# Shaping a nanobody against a Bacteroidota acylphosphatase

A lone tryptophan marks the binding site on this acylphosphatase from Bacteroidota. It sits on a helix, with nonpolar side chains, several glutamates and a loop nearby.

Target sequence: MKHLNIIITGKVQGVGFRETTKIIANQMMVTGFVRNEKDGSVYIEAEGENVFLEEFVNWCHEGPDRSRVENVAVSDGEVKNYRNFEILRK

Starting nanobody: QWQLVESGGGLVQAGGSLRLSCTASGFEIEDLPAGWYRQTAGNEREWVAFIKLDGSLHYADSVKGRFTISRDNAKNTVYLQMNSLKPEDTAVYYCAAFRLGRPVIFHWGQGTPVTVSS

The two are predicted to dock like this:
């Protein structure tokens, strides 16, 4: 069980990123949340097994079809034991 | 038509062994990460074993040393060899394969039940 903080920049808002992220997270047993940030980035906290978090981060570099991902910044964080994966609007 | 079909489940005594098979059709199993999950009644599915695209093998702590995942690309099949089975291994076992691209696709099998009696 690990916790990652992920910041995704580029053309990443308004392109279905949060919705697609939730679908992937649920299928890969990843918990946490995704939200849009005021600066135009997408912020994710993701918790799960390292093998799936690695695949999850790899997907973040590609993003959904309408996106253009320019950078993915990943840092480790303290495990918070999230119980599901949510889209946060604020 | 992308499909995964599991087989090999059944009833076995504690300490026994089973080999599960998962045969893919409509795609090449070697082109996708693939693995095994299991689910007991009333609980979420849990990961058991996984083959990453680079061929590396990964196991949940609860099955390390007892279960072995392998792949036969010629038969388009992924296996789970389960040894030293315990009653807590009782579950429906599911095969899965993923394409994390455009579009994102998850393939799940129908499940094969395994019961380990004491």
């Amino acid at each position: 069980m690990k916790h990652l903080n992920i910041i995704i920049t580029g053309k990443v808002q308004g392109v279905g990123f949060r919705e697609t992220t939730k679908i992937i997270a649920n299928q890969m047993m990843v918990t946490g949340f995704v939200r849009n940030e005021k600066d135009g980035s997408v912020y994710i906290e993701a918790e799960g097994e390292n093998v799936f978090l690695e695949e999850f981060v790899n997907w973040c570099h590609e993003g959904p079809d309408r996106s253009r991902v320019e950078n993915v910044a990943v840092s480790d964080g303290e495990v918070k034991n999230y119980r599901n994966f949510e889209i946060l609007r604020k | 038509q992308w499909q995964l079909v599991e087989s090999g489940g059944g009833l076995v005594q504690a300490g026994g062994s089973l080999r599960l098979s998962c045969t893919a059709s409509g795609f090449e199993i070697e082109d996708l990460p693939a693995g095994w999950y299991r689910q007991t009644a009333g609980n979420e599915r849990e990961w058991v074993a996984f083959i990453k695209l680079d061929g590396s093998l990964h196991y949940a702590d609860s099955v390390k040393g007892r279960f072995t995942i392998s792949r036969d690309n010629a038969k388009n099949t992924v296996y789970l060899q389960m040894n030293s089975l315990k009653p807590e291994d009782t579950a429906v076992y599911y095969c899965a394969a993923f394409r994390l691209g455009r579009p994102v696709i998850f393939h799940w099998g129908q499940g094969t039940p395994v019961t380990v009696s004491s």

All structures and binding changes described here come from a computer model's assessment of each variant, not from measurement. Residues are numbered sequentially along each chain, without an antibody numbering scheme.

In the starting design, the binder's CDR3 lays L100, V104 and F106 over a patch formed by that tryptophan, W59, and target I24, Q27 and M28. Binder R102 hydrogen bonds to the target backbone between E62 and S67. Binder W47, F50 and H58 gather around target V51 and F52, while binder K52 forms a salt bridge with target E54.

Each variant is made from the best design so far, called the reference, and compared with it. All replacements are in the binder.

## The CDR2 salt bridge and the CDR3 arginine

Problem: What happens with K to Q at position 52 and G to T at position 101?

Solution: The variant ranks far worse than the starting design. In CDR2, glutamine lacks the charge that pairs K52 with target E54. In CDR3, threonine adds bulk where glycine only grazes target W59 and E62. The model finds no reliable arrangement of the complex, and neither replacement can be blamed separately.

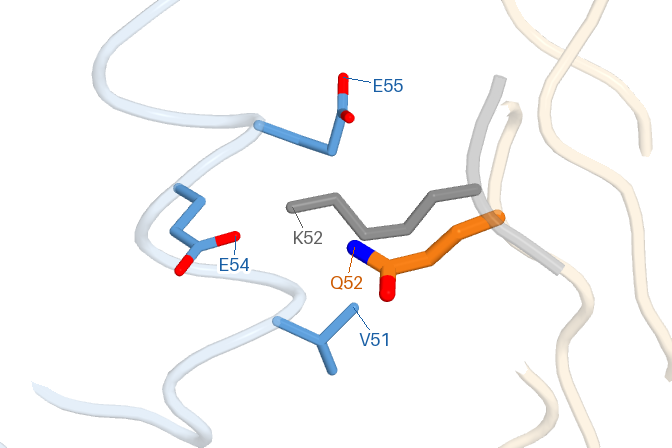
K to Q at position 52 near target V51, E54 and E55, with the old side chain gray, the new one orange and target residues blue. Here and below, any dashes link polar atoms that lie close in one sampled model; the description keeps to bonds found in a majority of the models.

Problem: How does the binder fare with K to N at position 52, F to Q at position 98, G to N at position 101 and R to L at position 102?

Solution: Binding is predicted to weaken greatly. Leucine's side chain cannot donate the hydrogen bonds that R102 gives to the backbone of target E62, G63, P64 and S67, and asparagine cannot keep the salt bridge of K52. Both losses are plausible causes, though the new contacts are uncertain.

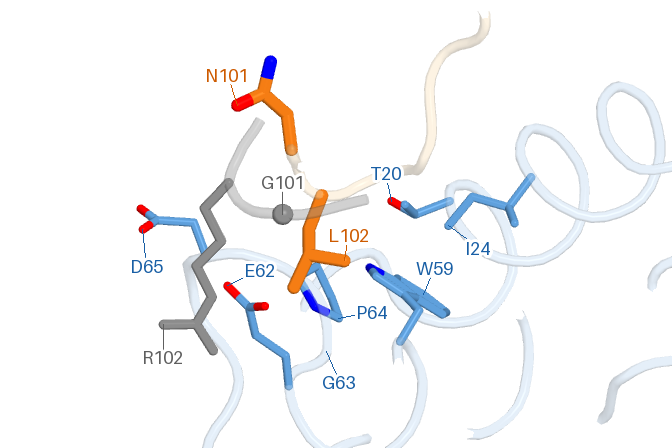
R to L at position 102 and G to N at position 101, laid onto the reference pose, with target T20, I24, W59 and E62 to D65.

Problem: What about A to L at position 34, K to R at position 52, V to P at position 104 and I to S at position 105?

Solution: This combination ranks worse. Arginine keeps the positive charge but changes its reach, and proline constrains the backbone where V104 meets target I24 and W59. Binder A34 and I105 have no lasting target contacts to lose. Without a dependable pose, the cause stays open.

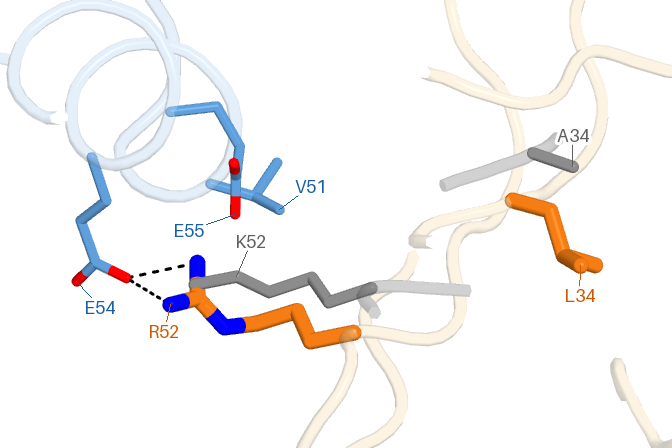
K to R at position 52 and A to L at position 34, with target V51, E54 and E55.

Problem: What follows from K to H at position 52, R to K at position 102, V to I at position 104 and F to H at position 106?

Solution: By the model, the variant is far less likely to bind. Its placement is unresolved, but these similar-looking side chains differ in useful chemistry. Lysine lacks arginine's broad, flat array of hydrogen bond donors. Histidine is mostly uncharged, unlike K52, and more polar than F106, which rests against target I24, Q27 and M28.

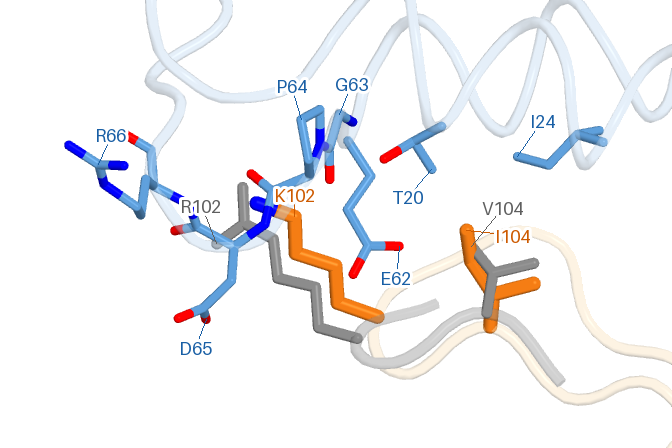
R to K at position 102 and V to I at position 104, laid onto the reference pose, with target T20, I24 and E62 to R66.

## The nonpolar patches

Problem: What is the effect of L to A at position 100 with F to I at position 106?

Solution: The pair is computed to be strongly unfavorable. Binder L100 and F106 both cover target I24 and M28, and L100 also reaches E55 and W59. Smaller side chains probably leave this patch poorly filled, although no trustworthy structure confirms it.

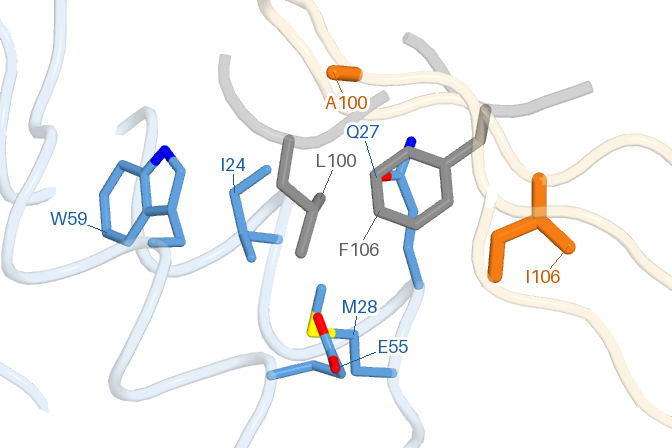
F to I at position 106 and L to A at position 100, with target I24, Q27, M28, E55 and W59.

Problem: How does the model treat P to R at position 33, F to S at position 50, F to R at position 98 and G to K at position 101?

Solution: The variant ranks far worse and cannot be placed with confidence. Serine removes the ring that lies against target V51 and F52, while the other replacements add positive charge where contact is faint or absent. Acidic target residues are close, but any attraction appears insufficient to offset the disruption.

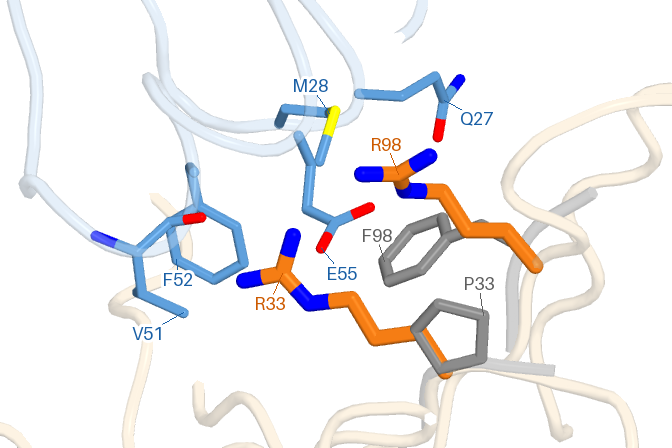
P to R at position 33 and F to R at position 98, laid onto the reference pose, with target Q27, M28, V51, F52 and E55.

## The middle of CDR3

Problem: What does P to R at position 103 do alone?

Solution: Predicted binding is about unchanged, so the starting design remains the reference. Proline makes no steady target contact, and arginine only brushes target D65. Elsewhere, gains and losses may cancel. Binder G101 gains a backbone hydrogen bond to target W59 and binder R45 meets target M29, but V104 leaves W59 and R102 loses its contacts with target G63 and P64.

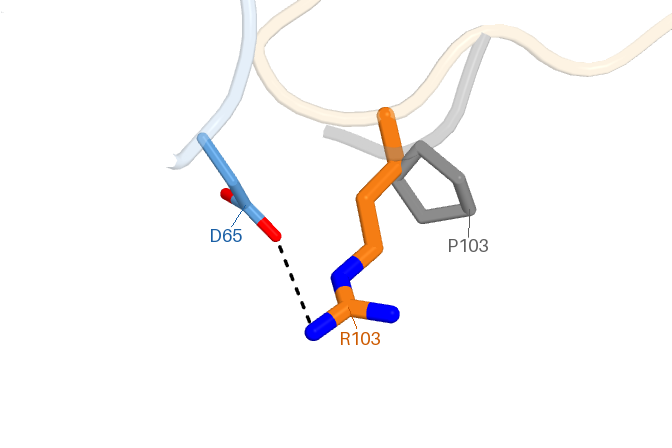
P to R at position 103, with target D65.

Problem: And G to T at position 101 alone?

Solution: This replacement is predicted to weaken binding. Glycine hardly touches target W59 and E62, and the variant has no settled pose, so contacts explain little. In this version of CDR3, threonine may restrict a backbone shape that glycine allows.

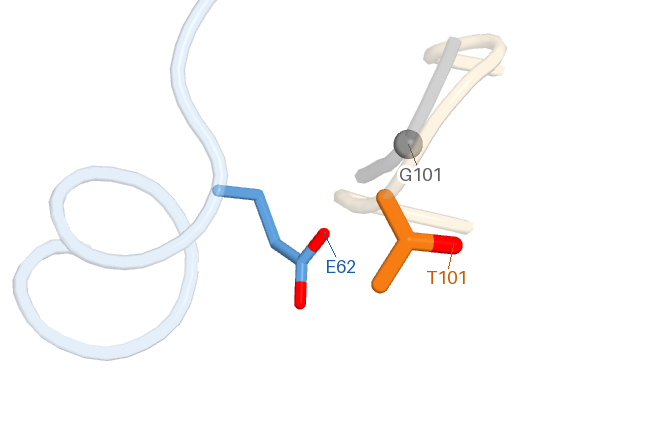
G to T at position 101, with target E62.

Problem: What results from combining A to F at position 34, G to T at position 101, P to R at position 103 and V to P at position 104?

Solution: The variant ranks better and becomes the reference. R103 now forms a salt bridge with target D65, and the T101 backbone hydrogen bonds to target W59. P104 sits against target T20 and I24, where valine meets I24 and W59. F34, like alanine, makes no steady contact.

Binder R102 also gains a backbone-to-backbone hydrogen bond with D65 and F106 reaches target I23, while L100 keeps only target M28. Since T101 alone is unfavorable and R103 alone neutral, the replacements probably cooperate, perhaps by reshaping the loop.

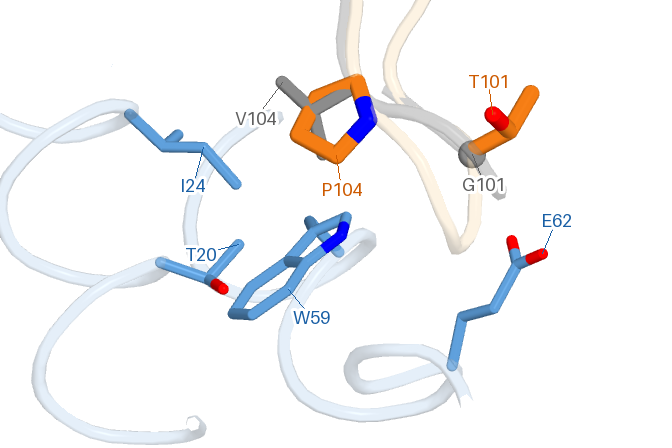
V to P at position 104 and G to T at position 101, with target T20, I24, W59 and E62.

Problem: How does L to M at position 100 compare?

Solution: It is predicted to strengthen binding and is carried forward. Leucine touches only target M28 in this reference, whereas methionine reaches I24 too. Binder F98 also comes to rest on target Q27. A longer, unbranched nonpolar side chain seems to fit this patch better from the altered loop.

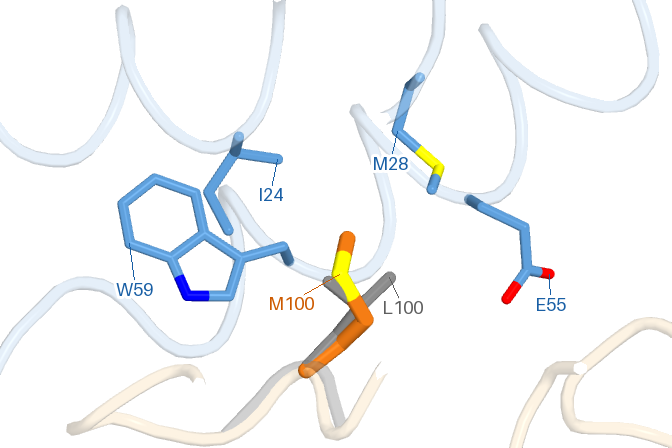
L to M at position 100, with target I24, M28, E55 and W59.

## Around the acidic helix

Problem: What comes of P to R at position 33 together with R to P at position 103?

Solution: The exchange is computed to be highly unfavorable. R33 in CDR1 gains a salt bridge with target E55, which proline only skims, but P103 gives up the one with target D65. Binder K52 and L53 also lose their contacts with E55, and F98 leaves target Q27. A new salt bridge may not repay the contacts lost alongside it.

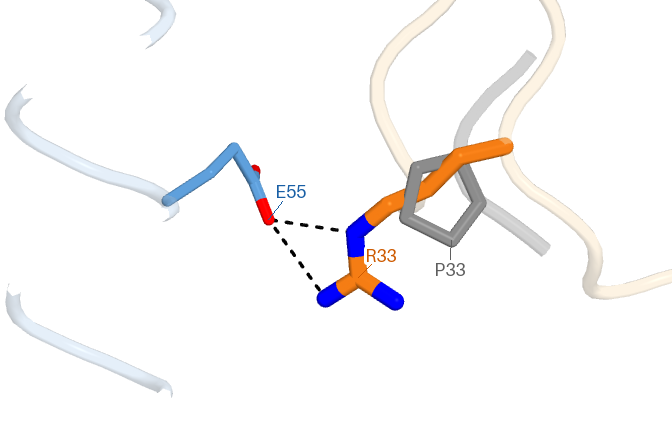
P to R at position 33, with target E55.

Problem: What if the only replacement is K to Q at position 52?

Solution: The variant is much less likely to bind, by the model, and has no convincing pose. Lysine lies along target V51 and E55 and pairs with E54. Losing that charge pairing is a plausible cost in this particular sequence.

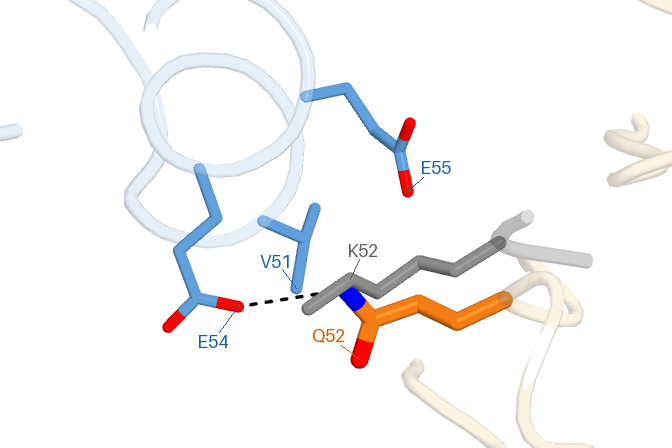
K to Q at position 52, with target V51, E54 and E55.

Problem: How do F to M at position 50 and F to I at position 106 fare?

Solution: Together they rank far worse. In the reference, F50 lies against target F52 and E55, and F106 against target I23, I24 and Q27. Both replacements stay nonpolar, which suggests that a broad, flat ring matters at one or both positions. The model offers no firm geometry to say which.

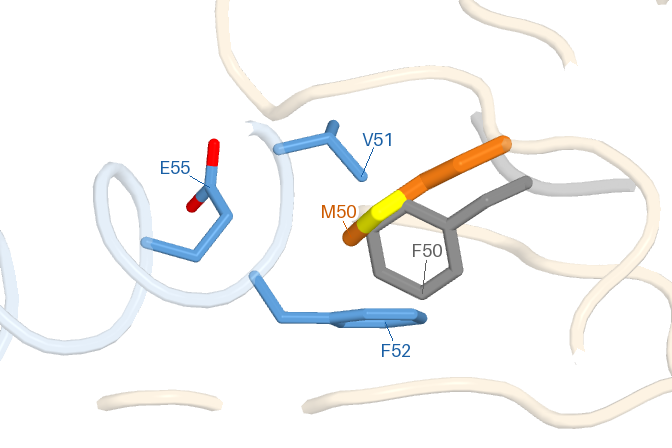
F to M at position 50, with target V51, F52 and E55.

Problem: What happens when K to Q at position 52 comes with I to E at position 105?

Solution: Binding is predicted to strengthen, and both replacements enter the reference. Q52 stays against target V51 and trades lysine's salt bridge for hydrogen bonds to target E54 and E55. Binder P33, F50 and R102 gain contacts with target E55, V51 and D65, respectively.

Q52 alone ranks far worse against the same reference, so E105 makes the difference here. Yet neither isoleucine nor glutamate at that position steadily touches the target. An indirect effect on loop shape or charge balance is possible.

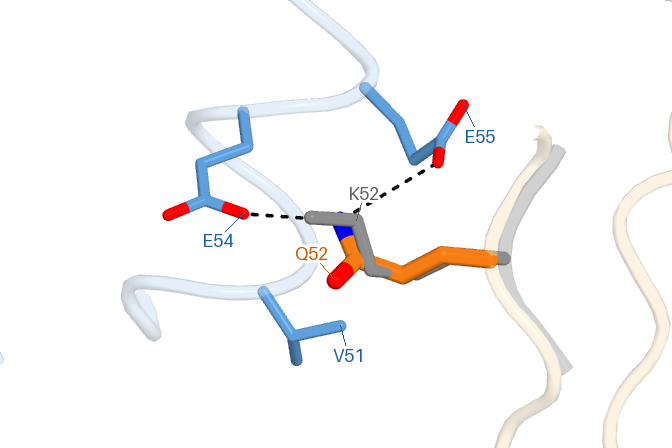
K to Q at position 52, with target V51, E54 and E55.

Problem: What about L to R at position 53, H to V at position 58, M to W at position 100 and P to T at position 104?

Solution: This set is computed to be very unfavorable, and its pose is uncertain. Every replaced residue has a contact: the L53 backbone with target E55, H58 with target V51, and both M100 and P104 with target I24. Tryptophan may crowd the patch and threonine may loosen the loop, but the effects cannot be separated.

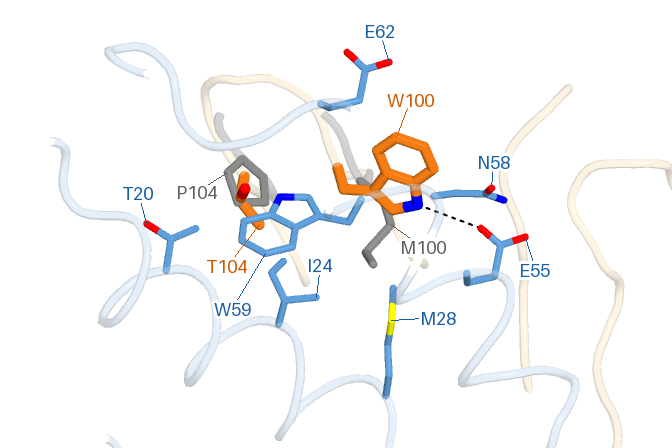
M to W at position 100 and P to T at position 104, with target T20, I24, M28, E55, N58, W59 and E62.

## The rim of CDR1 and CDR2

Problem: What do E to R at position 30 and D to S at position 54 change?

Solution: The variant is more likely to bind, by the model, and becomes the reference. Contacts do not explain this: neither position holds onto the target before or after, and binder P33 even eases away from target E55. Removing acidic side chains and adding a basic one may reduce longer-range repulsion from this acidic site.

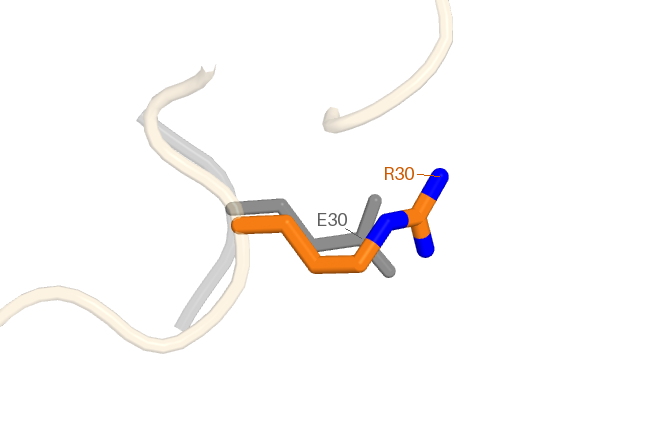
E to R at position 30, with no target residue close enough to be drawn.

Problem: How does P to A at position 33 affect the design?

Solution: It ranks worse and is not kept. Proline lightly touches target E55, while alanine has no steady contact. Binder Q52 gains a hydrogen bond to E55 but loses its packing there and its bond to the target V51 backbone, and binder W47 leaves V51. Proline's rigidity may help position these residues.

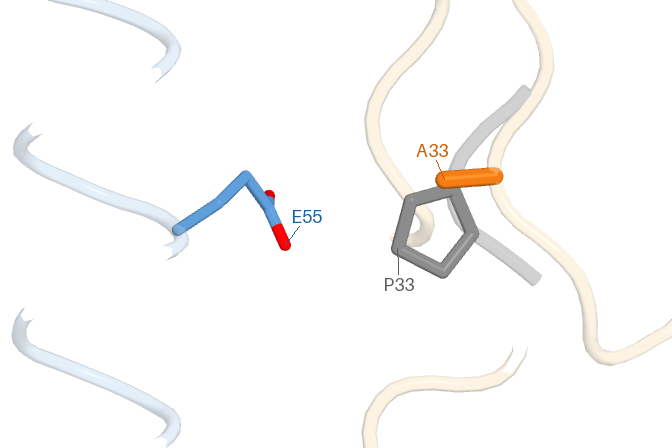
P to A at position 33, with target E55.

## What this target wants from a binder

The best design is the variant that introduces R30 and S54. It also carries F34, Q52, M100, T101, R103, P104 and E105, and ranks far better than the start.

Final sequence: QWQLVESGGGLVQAGGSLRLSCTASGFEIRDLPFGWYRQTAGNEREWVAFIQLSGSLHYADSVKGRFTISRDNAKNTVYLQMNSLKPEDTAVYYCAAFRMTRRPEFHWGQGTPVTVSS

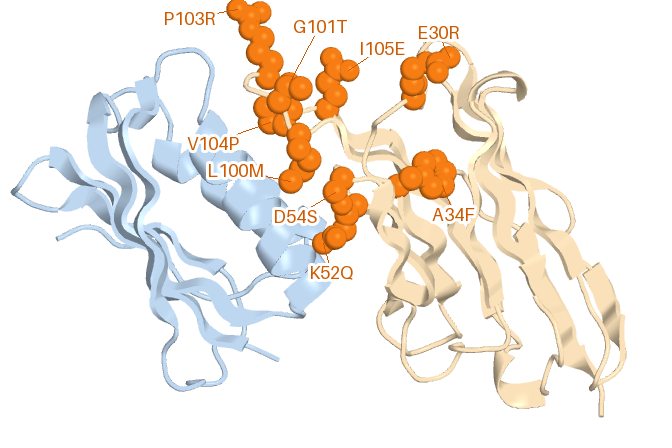
The whole final complex, with the target pale blue, the binder pale orange and side chains that differ from the start as orange spheres.

The predictions favor close nonpolar cover of the target's helices around I24, M28 and W59, supplied by a flexible M100, a compact P104 and aromatic F98 and F106. Binder W47, F50 and H58 cover the patch at target V51 and F52. From the framework, Y37 meets target M29 and W108 hydrogen bonds to target Q27.

At the target's loop, they favor arginine at binder position 102 for backbone hydrogen bonds and at 103 for a salt bridge with D65. Target E54 and E55 are met by hydrogen bond donors, binder Q52 and the L53 backbone. Context matters: Q52 is favored only alongside E105, and T101 only with its accompanying replacements. The model also prefers proline to alanine at position 33, and a less acidic pair at positions 30 and 54.

The predictions argue against variants that remove the rings at 50 and 106, replace R102, put alanine or tryptophan at 100, or add positive charge at the expense of existing contacts. These warnings come from combined replacements, so each position's share remains uncertain.